# Tuning an Antibody Fv Against a Bacterial Family 13 Domain

The target is the glycoside hydrolase family 13 N-terminal domain-containing protein, from Bacteria: MSSNVTIGSSAPLGATVQPSGVNFSVYSKNVSLVELLLFDSEDDIKPARVIALDAQKNRTYHYWHVLVPGLEPGQLYGFRATGEFNPKQGLRGRRAAVRPG

The binder is an antibody Fv, with a heavy chain (H:) and a light chain (L:): VH: EVQLVESGPALVKPTQTLTLTCSFSGFSLSTSSVDVSWIRQPPGKALEWLALIYDSGGKKYITYSSSLKTRLTISKDTSKSQVVLTMTNMDPVDTATYYCARDIDEDSDAGPGLDLWGRGTLVTVSS VL: QPVLTQPPSASGTPGQRVTISCSGSSSNINEMPVSWYQQVPGTAPKLLIYGNDERPSGVPDRFSGSKSATSASLAISGLQSEDEADYYCAAMDLGENPTVVFGGGTKLTVL

Predicted structure:
């Protein structure tokens, strides 16, 4: 199955359905790592998949972005970030669902 | 307490190059990463953004106003806690108060905002 | 011309609620967060709202922001005489290079 991700676009923010997959973008400043978290169910505490974003390829200004093929509308997702100067790990924004295109 | 102060000449002749310095106090650019914008405001007119210098992925990046990009240069001197803007070929229409401002440093996905501004420095361009 | 369009003036009486609009496009307000600034004449601008609707510490909750499509709005409830100032919206405009764009400003008069 296609598990490869591509760079995506910094806009729009959130999750956007496109012909080639779902584009994700989140604003996060003063962080060294952002991870896209994909969940199977609203009740799941642990993500089913974690996609680490590359600070060199997947960041424009402070917008972190990635295009993930093979996702459907209704996919649950969230973001997790690691601080640059204080390496605490924390969720960014609320868990959300990919809206229909 | 963190402060920004703009400094530079109050009077510039047409065609000269303007150099403005934004000095930080209350923290050090050598130990903190901060995004800095320059903004100007002609007397009685709207705010106009000029330039931004920011850090991303361990590298420094710069973006300029599209209409002014050929005349602007911004740099950061971390050892002096200063950000410097130069603007070439000054003209009387460039008469304005020039501000430096930093981007908000809160843990949030809410986006950017200029939460700390210098007091501004008036630059008059006249023969 | 400013990329973001604001009415040049607005007015209200003490205690009223006033709103100030900011009209942009798909390359800025529709997709990017909006910030709002207050400028009392003779002073530097002060951040009121960032991230469309977030208030920095020290800004009273009678200031609120909202956004719908390509338009953003600043609301001031319980209007006070010290709210008489110029108000600016701003956002990133994303193209090949990200830039910042400001609205033309709105002069608020408290009658």
């Amino acid at each position: 199955m296609s598990s490869n991700v591509t760079i995506g676009s910094s806009a729009p923010l959130g999750a956007t359905v496109q012909p080639s997959g779902v584009n994700f973008s989140v604003y996060s400043k003063n962080v060294s790592l952002v991870e896209l978290l994909l969940f199977d169910s609203e009740d799941d505490i642990k993500p089913a998949r974690v996609i680490a974003l590359d600070a060199q390829k997947n960041r424009t200004y402070h917008y972190w972005h990635v295009l993930v093929p093979g996702l459907e509308p209704g996919q649950l997702y969230g973001f997790r970030a690691t601080g640059e100067f204080n390496p605490k790990q924390g969720l960014r924004g609320r868990r959300a669902a990919v809206r229909p295109g | 307490e963190v402060q920004l102060v703009e400094s530079g000449p109050a009077l510039v002749k047409p065609t000269q190059t303007l150099t403005l310095t934004c000095s930080f106090s209350g923290f050090s650019l050598s130990t903190s990463s901060v995004d800095v914008s320059w903004i100007r405001q002609p007397p009685g007119k709207a705010l106009e953004w000029l330039a931004l210098i920011y850090d991303s992925g361990g590298k420094k990046y710069i973006t300029y106003s599209s209409s002014l990009k050929t005349r602007l240069t911004i740099s950061k001197d971390t050892s002096k806690s200063q950000v410097v803007l130069t603007m070439t070929n000054m003209d009387p229409v460039d008469t304005a108060t020039y501000y430096c401002a930093r981007d908000i440093d809160e843990d949030s996905d809410a986006g950017p905002g200029l939460d700390l501004w210098g007091r501004g420095t008036l630059v008059t361009v006249s023969s | 011309q400013p990329v973001l369009t604001q009415p040049p003036s607005a007015s209200g009486t003490p205690g009223q609620r006033v709103t100030i609009s900011c009209s942009g496009s798909s390359s800025n307000i529709n997709e990017m967060p909006v910030s709002w600034y207050q400028q009392v004449p003779g002073t530097a601008p002060k951040l009121l709202i960032y991230g469309n609707d977030e208030r920095p510490s020290g800004v009273p909750d009678r200031f609120s922001g909202s956004k719908s499509a390509t338009s953003a709005s600043l609301a001031i409830s319980g209007l006070q005489s010290e709210d008489e100032a110029d108000y600016y919206c701003a956002a990133m405009d994303l193209g090949e290079n990200p830039t910042v764009v400001f609205g033309g400003g709105t002069k608020l008069t408290v009658l």

Every structure and every binding outcome below was computed by a model; none was measured in the laboratory.

## CDR-H2, CDR-H3 and CDR-L3 near target Q56 and K29

The first candidate carried H:K59R in CDR-H2 and L:G95A in CDR-L3, with residues numbered sequentially along each chain. H:K59 only grazed target Q56, and L:G95 had no lasting contact with the target. Once H:K59R and L:G95A were made, the interaction with the target was predicted to be undermined, so the starting design remained the template. The model could not place the new side chains reliably, and because arginine keeps lysine's positive charge, the contacts offer no clear explanation.

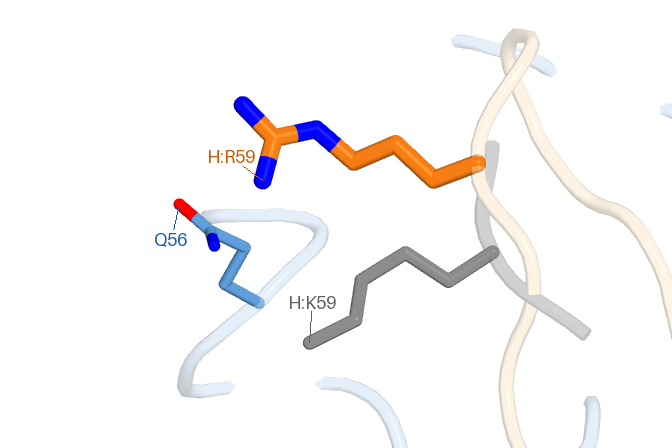
H:K59R in close-up, with the old side chain in gray, the new one in orange and target Q56 in blue. The close-ups each come from a single predicted structure, whose polar contacts are dashed; the text counts only contacts that most of the models share.

The second candidate paired H:D103Y, in CDR-H3, with L:G95A again. H:D103 was busy: it hydrogen-bonded to target Y27 and Y61, and it met target K29 through both a salt bridge and a backbone hydrogen bond. The binder with H:D103Y and L:G95A was predicted to bind the target more avidly than the template, and both edits were carried forward. H:Y103 itself made only light contact with target K29 and Y61. Meanwhile H:D105 formed a salt bridge with K29, H:D35 gained a hydrogen bond to target Y61, and L:L94 came to rest against target T60. Perhaps the aspartate was expendable because other acids still answered the lysine's charge.

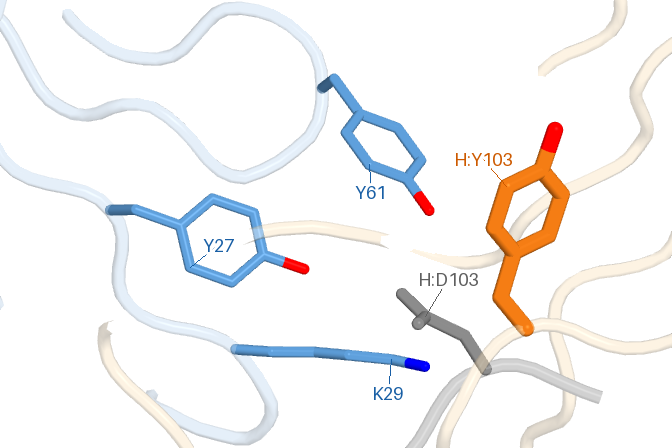
H:D103Y in close-up, with target Y27, K29 and Y61.

## CDR-H2 and CDR-L1 beside target Y61, H62 and Y63

Next came H:Y54R in CDR-H2 and L:M32F in CDR-L1. H:Y54 lay against target Y61, and L:M32 against target Y63. Together, H:Y54R and L:M32F were predicted to render the binder far less potent at binding the target than the template, which was kept. No dependable arrangement of the new residues emerged. Swapping an aromatic ring for a charged chain beside Y61 is a plausible cause, but L:M32F may share the blame.

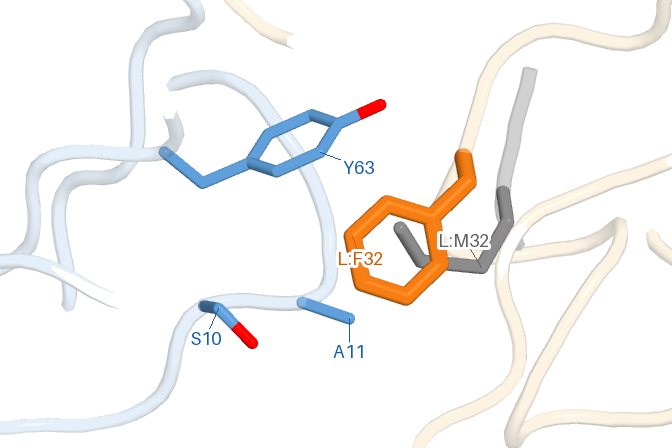
L:M32F laid onto the earlier design's pose, with target S10, A11 and Y63.

The following candidate held two neighboring edits, H:Y54F and H:D55N. H:Y54 still lay against target Y61, while H:D55 lightly touched target H62. The H:Y54F, H:D55N variant: no gain, no loss in predicted binding, and the template stayed unchanged. H:F54 kept the contact with Y61, and H:N55 kept its slight touch on H62. This suggests that the aromatic ring at 54 matters more than its hydroxyl.

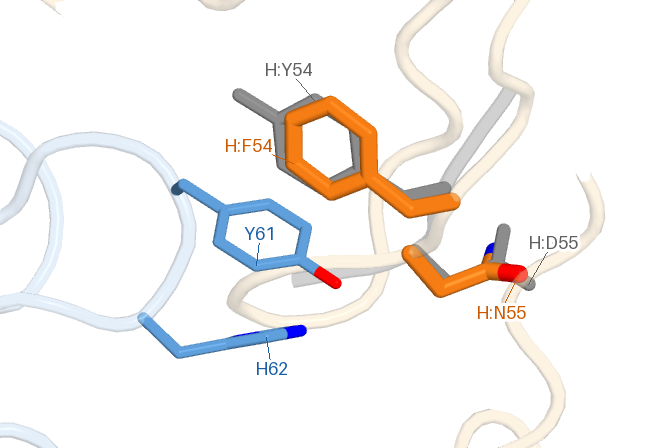
H:Y54F and H:D55N in close-up, with target Y61 and H62.

## CDR-H3 and the light chain around target R92, K29 and Y63

The next pair was H:D107Y in CDR-H3 and L:L94I in CDR-L3. H:D107 formed a salt bridge with target R92, and L:L94 nestled against target S10, T60 and Y63. Once H:D107Y and L:L94I were made, the predicted interaction with the target was severely undermined, and neither edit was kept. The new contacts could not be read with any assurance. Tyrosine cannot offer R92 a negative charge, which may account for part of the loss.

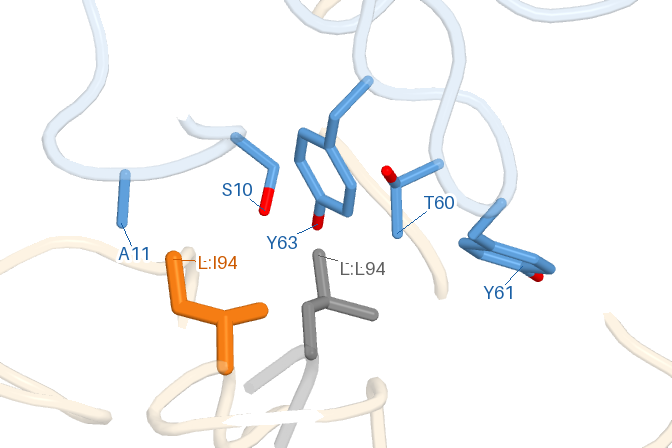
L:L94I in close-up, with target S10, A11, T60, Y61 and Y63.

H:S56Q in CDR-H2 was then tried with H:A110Q in CDR-H3. H:S56 hydrogen-bonded to target R59, and H:A110 lightly touched target Y27. The binder with H:S56Q and H:A110Q was predicted to bind the target less avidly than the template, which stood. H:Q56 actually gained local contacts: hydrogen bonds to target H62 and to the backbone of V31, plus contact with the side chains of R59 and H62. However, the whole pose shifted, and the light chain lost contacts with target P12, L13 and S10. The larger glutamines may have cost more across the interface than they returned locally.

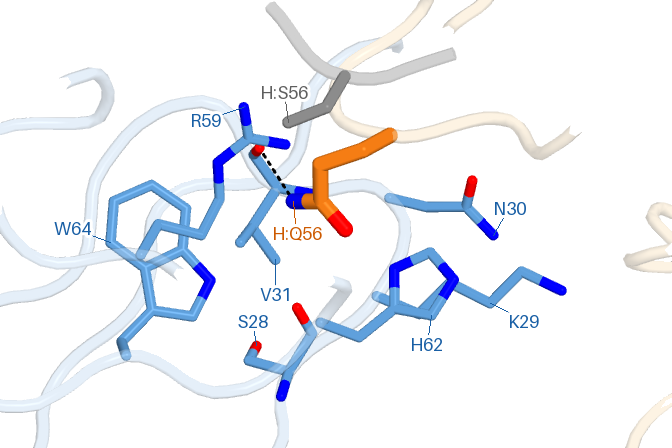
H:S56Q in close-up, with target S28, K29, N30, V31, R59, H62 and W64.

Another candidate combined H:Y103L with L:L94Q. H:Y103 touched target K29 and Y61 only slightly, whereas L:L94 sat against S10, T60 and Y63. H:Y103L and L:L94Q were predicted to render the binder less potent at binding the target than the template, so they were dropped. H:L103 made the same slight contacts as before, but L:Q94 held on to nothing on the target. H:D35 also lost its salt bridge with K29 and its hydrogen bond to Y61. A polar glutamine probably suits the greasy position at 94 poorly.

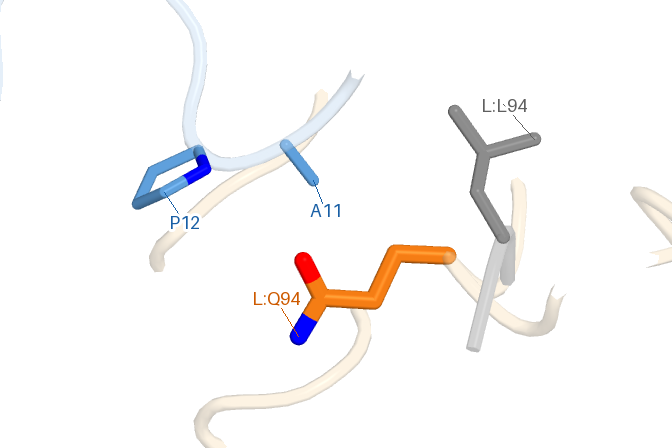
L:L94Q, with the old binder laid onto the new pose and target A11 and P12 shown.

H:A110S and L:P33T, the latter in CDR-L1, came next. H:A110 grazed target Y27, and L:P33 was in contact with target L13 and Y63. The H:A110S, L:P33T variant: drop, since it was predicted to bind the target worse than the template. Neither new residue kept a lasting contact, and H:D105 lost its salt bridge with K29. Both edits add polarity, which may weaken nonpolar contact, though their effects cannot be separated.

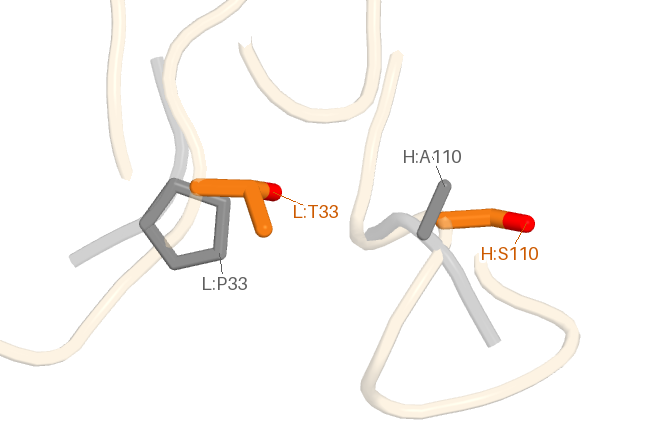
H:A110S and L:P33T, with the old binder laid onto the new pose and no target residue close enough to draw.

## CDR-H2, CDR-H3 and CDR-L3 around target Y61

H:L52W in CDR-H2 was paired with H:P112E in CDR-H3. H:L52 rested on target Y61, and H:P112 on target Y27 and Y61. Once H:L52W and H:P112E were made, the interaction with the target was predicted to be badly undermined, and the template was retained. The modelled interface was too uncertain to interpret. A negative charge among tyrosine rings is a likely problem, although the much bulkier tryptophan could also contribute.

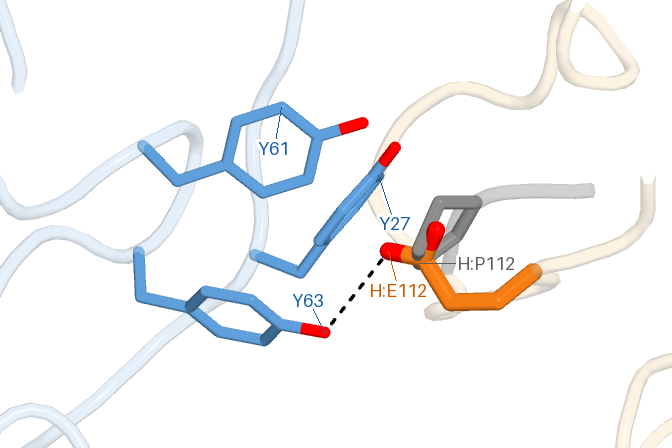
H:P112E in close-up, with target Y27, Y61 and Y63.

The next candidate returned to CDR-H2 with H:Y54D and H:D55G. As before, H:Y54 covered part of target Y61, and H:D55 had a slight touch on H62. The binder with H:Y54D and H:D55G was predicted to bind the target less avidly than the template, and neither edit was adopted. H:D54 reached H62 only weakly, and H:G55 reached nothing. The binder's own H:Y61 moved into contact with target Y61, yet H:S56 lost its hydrogen bond to R59 and H:P112 lost its contact with target Y61. Aspartate's lack of an aromatic surface is the simplest explanation.

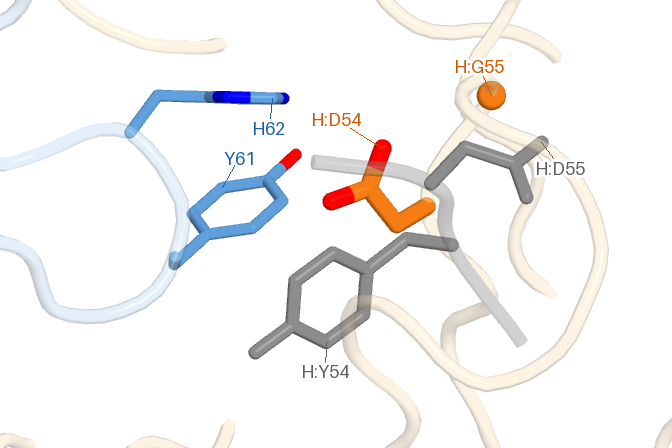
H:Y54D and H:D55G in close-up, with target Y61 and H62.

H:Y54S was then combined with H:G58V, also in CDR-H2. H:Y54 had its usual contact with target Y61, and H:G58 brushed target E84. H:Y54S and H:G58V were predicted to render the binder less potent at binding the target than the template, which carried on. H:S54 still touched Y61 and added a hydrogen bond to H62, while H:V58 made a backbone hydrogen bond to Q56. Against that, H:P112 lost target Y61, and L:P33 lost both L13 and Y63. Serine's smaller surface may be part of the reason.

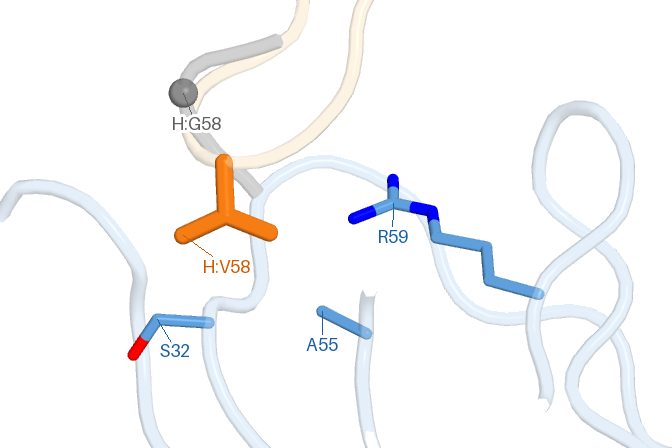
H:G58V, with the old binder laid onto the new pose and target S32, A55 and R59 shown.

H:A110I was tested together with L:P98E in CDR-L3. H:A110 barely met target Y27, and L:P98 lay against target Y61. The H:A110I, L:P98E variant: drop, as it was predicted to bind the target far worse than the template. Its contacts could not be modelled dependably. Putting a charge where a nonpolar residue had faced an aromatic ring is a reasonable suspect.

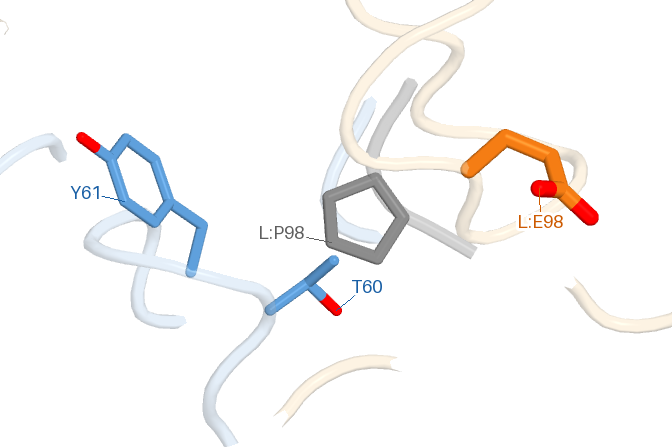
L:P98E in close-up, with target T60 and Y61.

## CDR-H3 at target R92, with CDR-L3 and CDR-H1

The next edits were H:D109S in CDR-H3 and L:N28D in CDR-L1. H:D109 formed a salt bridge with target R92, and L:N28 lightly touched target A11. Once H:D109S and L:N28D were made, the interaction with the target was predicted to be strengthened, and both joined the template. H:S109 only skimmed target L13 and Y27, and L:D28 had no lasting contact. H:S33 gained a backbone hydrogen bond to K29, while H:D35 lost its salt bridge there. These contacts do not explain the gain, though H:D107 still answered R92's charge.

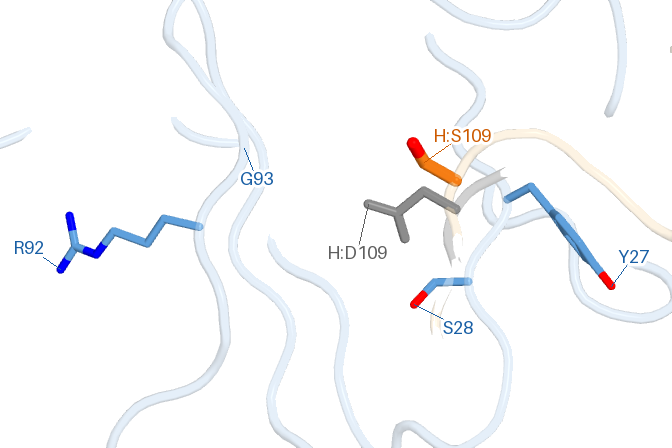
H:D109S in close-up, with target Y27, S28, R92 and G93.

Two CDR-L3 edits followed, L:M92F and L:L94N. L:M92 was in contact with target Y61, and L:L94 with T60 and Y63. The binder with L:M92F and L:L94N was predicted to bind the target far less avidly than the template, which was left alone. The model settled on no reliable interface. Polar asparagine is a poor match for leucine's nonpolar contacts, but the phenylalanine was not tested separately.

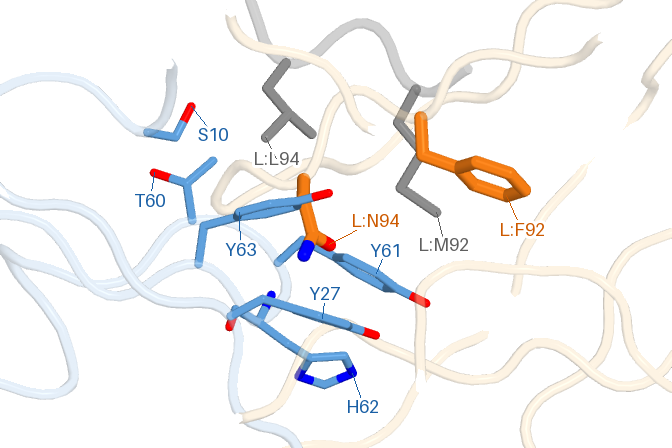
L:M92F and L:L94N laid onto the earlier design's pose, with target S10, Y27, T60, Y61, H62 and Y63.

H:D35G in CDR-H1 was joined by H:G57L in CDR-H2. H:D35 touched target K29 and hydrogen-bonded to Y61 and H62, while H:G57 came just within reach of R59. H:D35G and H:G57L were predicted to render the binder far less potent at binding the target than the template, and both were discarded. The new interface was left unresolved. Glycine has no side chain with which to replace the aspartate's hydrogen bonds, a likely part of the loss.

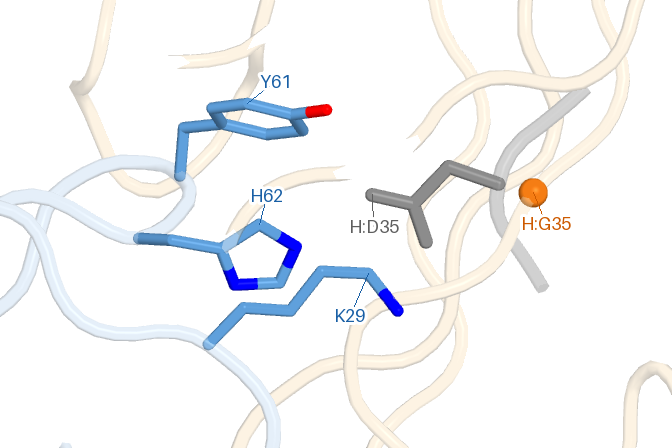
H:D35G laid onto the earlier design's pose, with target K29, Y61 and H62.

## CDR-H3 and CDR-L3 beside target K29, N30 and T60

H:D105L was introduced with L:P98I. H:D105 formed a salt bridge with target K29 and hydrogen-bonded to N30 through both side chain and backbone; L:P98 rested on Y61. The H:D105L, L:P98I variant: keeper, since it was predicted to bind the target better than the template, and both edits were retained. H:L105 had only faint contact with K29 and N30, but L:I98 touched T60 as well as Y61. H:D107 now hydrogen-bonded to the backbone of K29 and lay against its side chain. Isoleucine's added nonpolar surface may have helped, though neither edit was isolated.

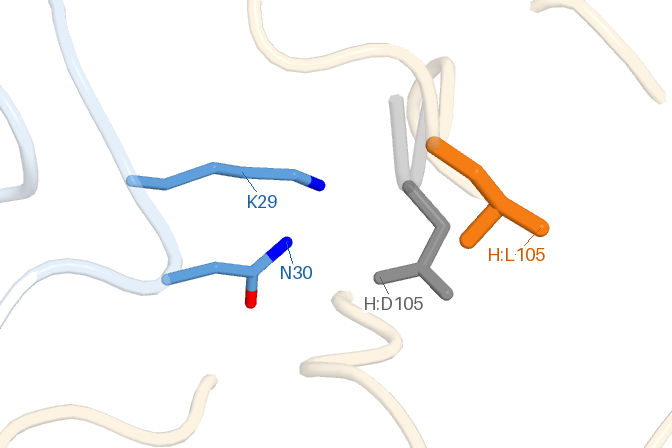
H:D105L in close-up, with target K29 and N30.

Finally, H:S109D restored the original aspartate, alongside L:L94I. H:S109 lightly touched target L13, V26, Y27 and G93, and L:L94 was in contact with T60 and Y63. Once H:S109D and L:L94I were made, the predicted interaction with the target was heavily undermined, so the template stayed. H:D109 now lay against R92, and L:I94 met S10 and Y63 but no longer T60. H:D107 lost its contacts with K29, perhaps because a second acid near R92 disturbed the arrangement.

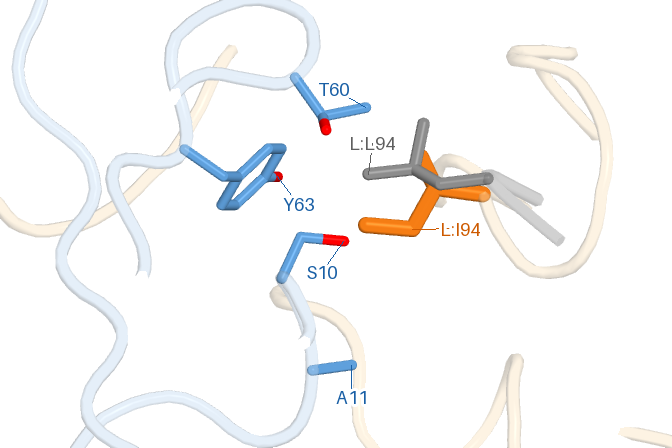
L:L94I in close-up, with target S10, A11, T60 and Y63.

The overall best design therefore carries H:D103Y, H:D105L, H:D109S, L:N28D, L:G95A and L:P98I. It is predicted to bind far better than the starting design, with moderate confidence in its modelled interface: VH: EVQLVESGPALVKPTQTLTLTCSFSGFSLSTSSVDVSWIRQPPGKALEWLALIYDSGGKKYITYSSSLKTRLTISKDTSKSQVVLTMTNMDPVDTATYYCARYILEDSSAGPGLDLWGRGTLVTVSS VL: QPVLTQPPSASGTPGQRVTISCSGSSSDINEMPVSWYQQVPGTAPKLLIYGNDERPSGVPDRFSGSKSATSASLAISGLQSEDEADYYCAAMDLAENITVVFGGGTKLTVL

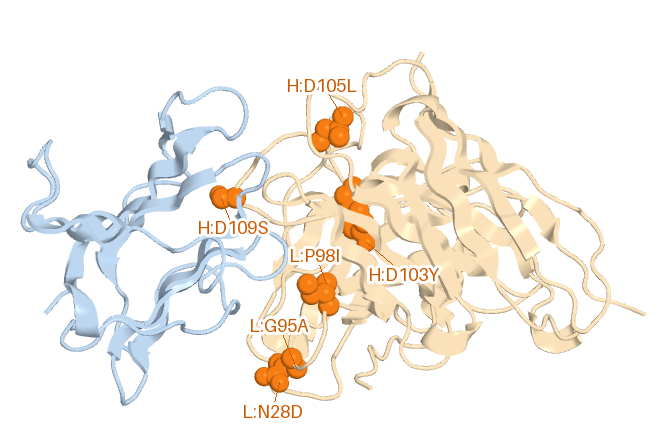
The whole final complex, with the target in pale blue, the binder in pale orange and the side chains that differ from the start as orange spheres.

## What this target wants from a binder

The predictions favor a nonpolar and aromatic surface around target Y61, supplied by H:L52, H:Y54, H:P112, L:M92 and L:I98. At H:54, phenylalanine matched tyrosine, while candidates with serine, aspartate or arginine fared worse. Charge at H:112 or L:98 is best avoided, though each glutamate was tested beside another edit.

Around target T60 and Y63, the predictions favor leucine at L:94: candidates with isoleucine (twice), glutamine or asparagine all lost, always in pairs. L:M32 and L:P33 support the same area and seem best left nonpolar.

A few well-placed polar groups complete the picture. H:D35 hydrogen-bonds to Y61 and H62, H:S56 hydrogen-bonds to R59, and H:D107 serves both K29 and R92. Yet more acid is not predicted to be better: replacing H:D103, H:D105 and H:D109 each formed part of an improved pair. The advice is to keep the acid at H:107 and not to assume that every salt bridge is worth preserving. Since nearly every lesson comes from paired edits, single changes would be the natural way to test them.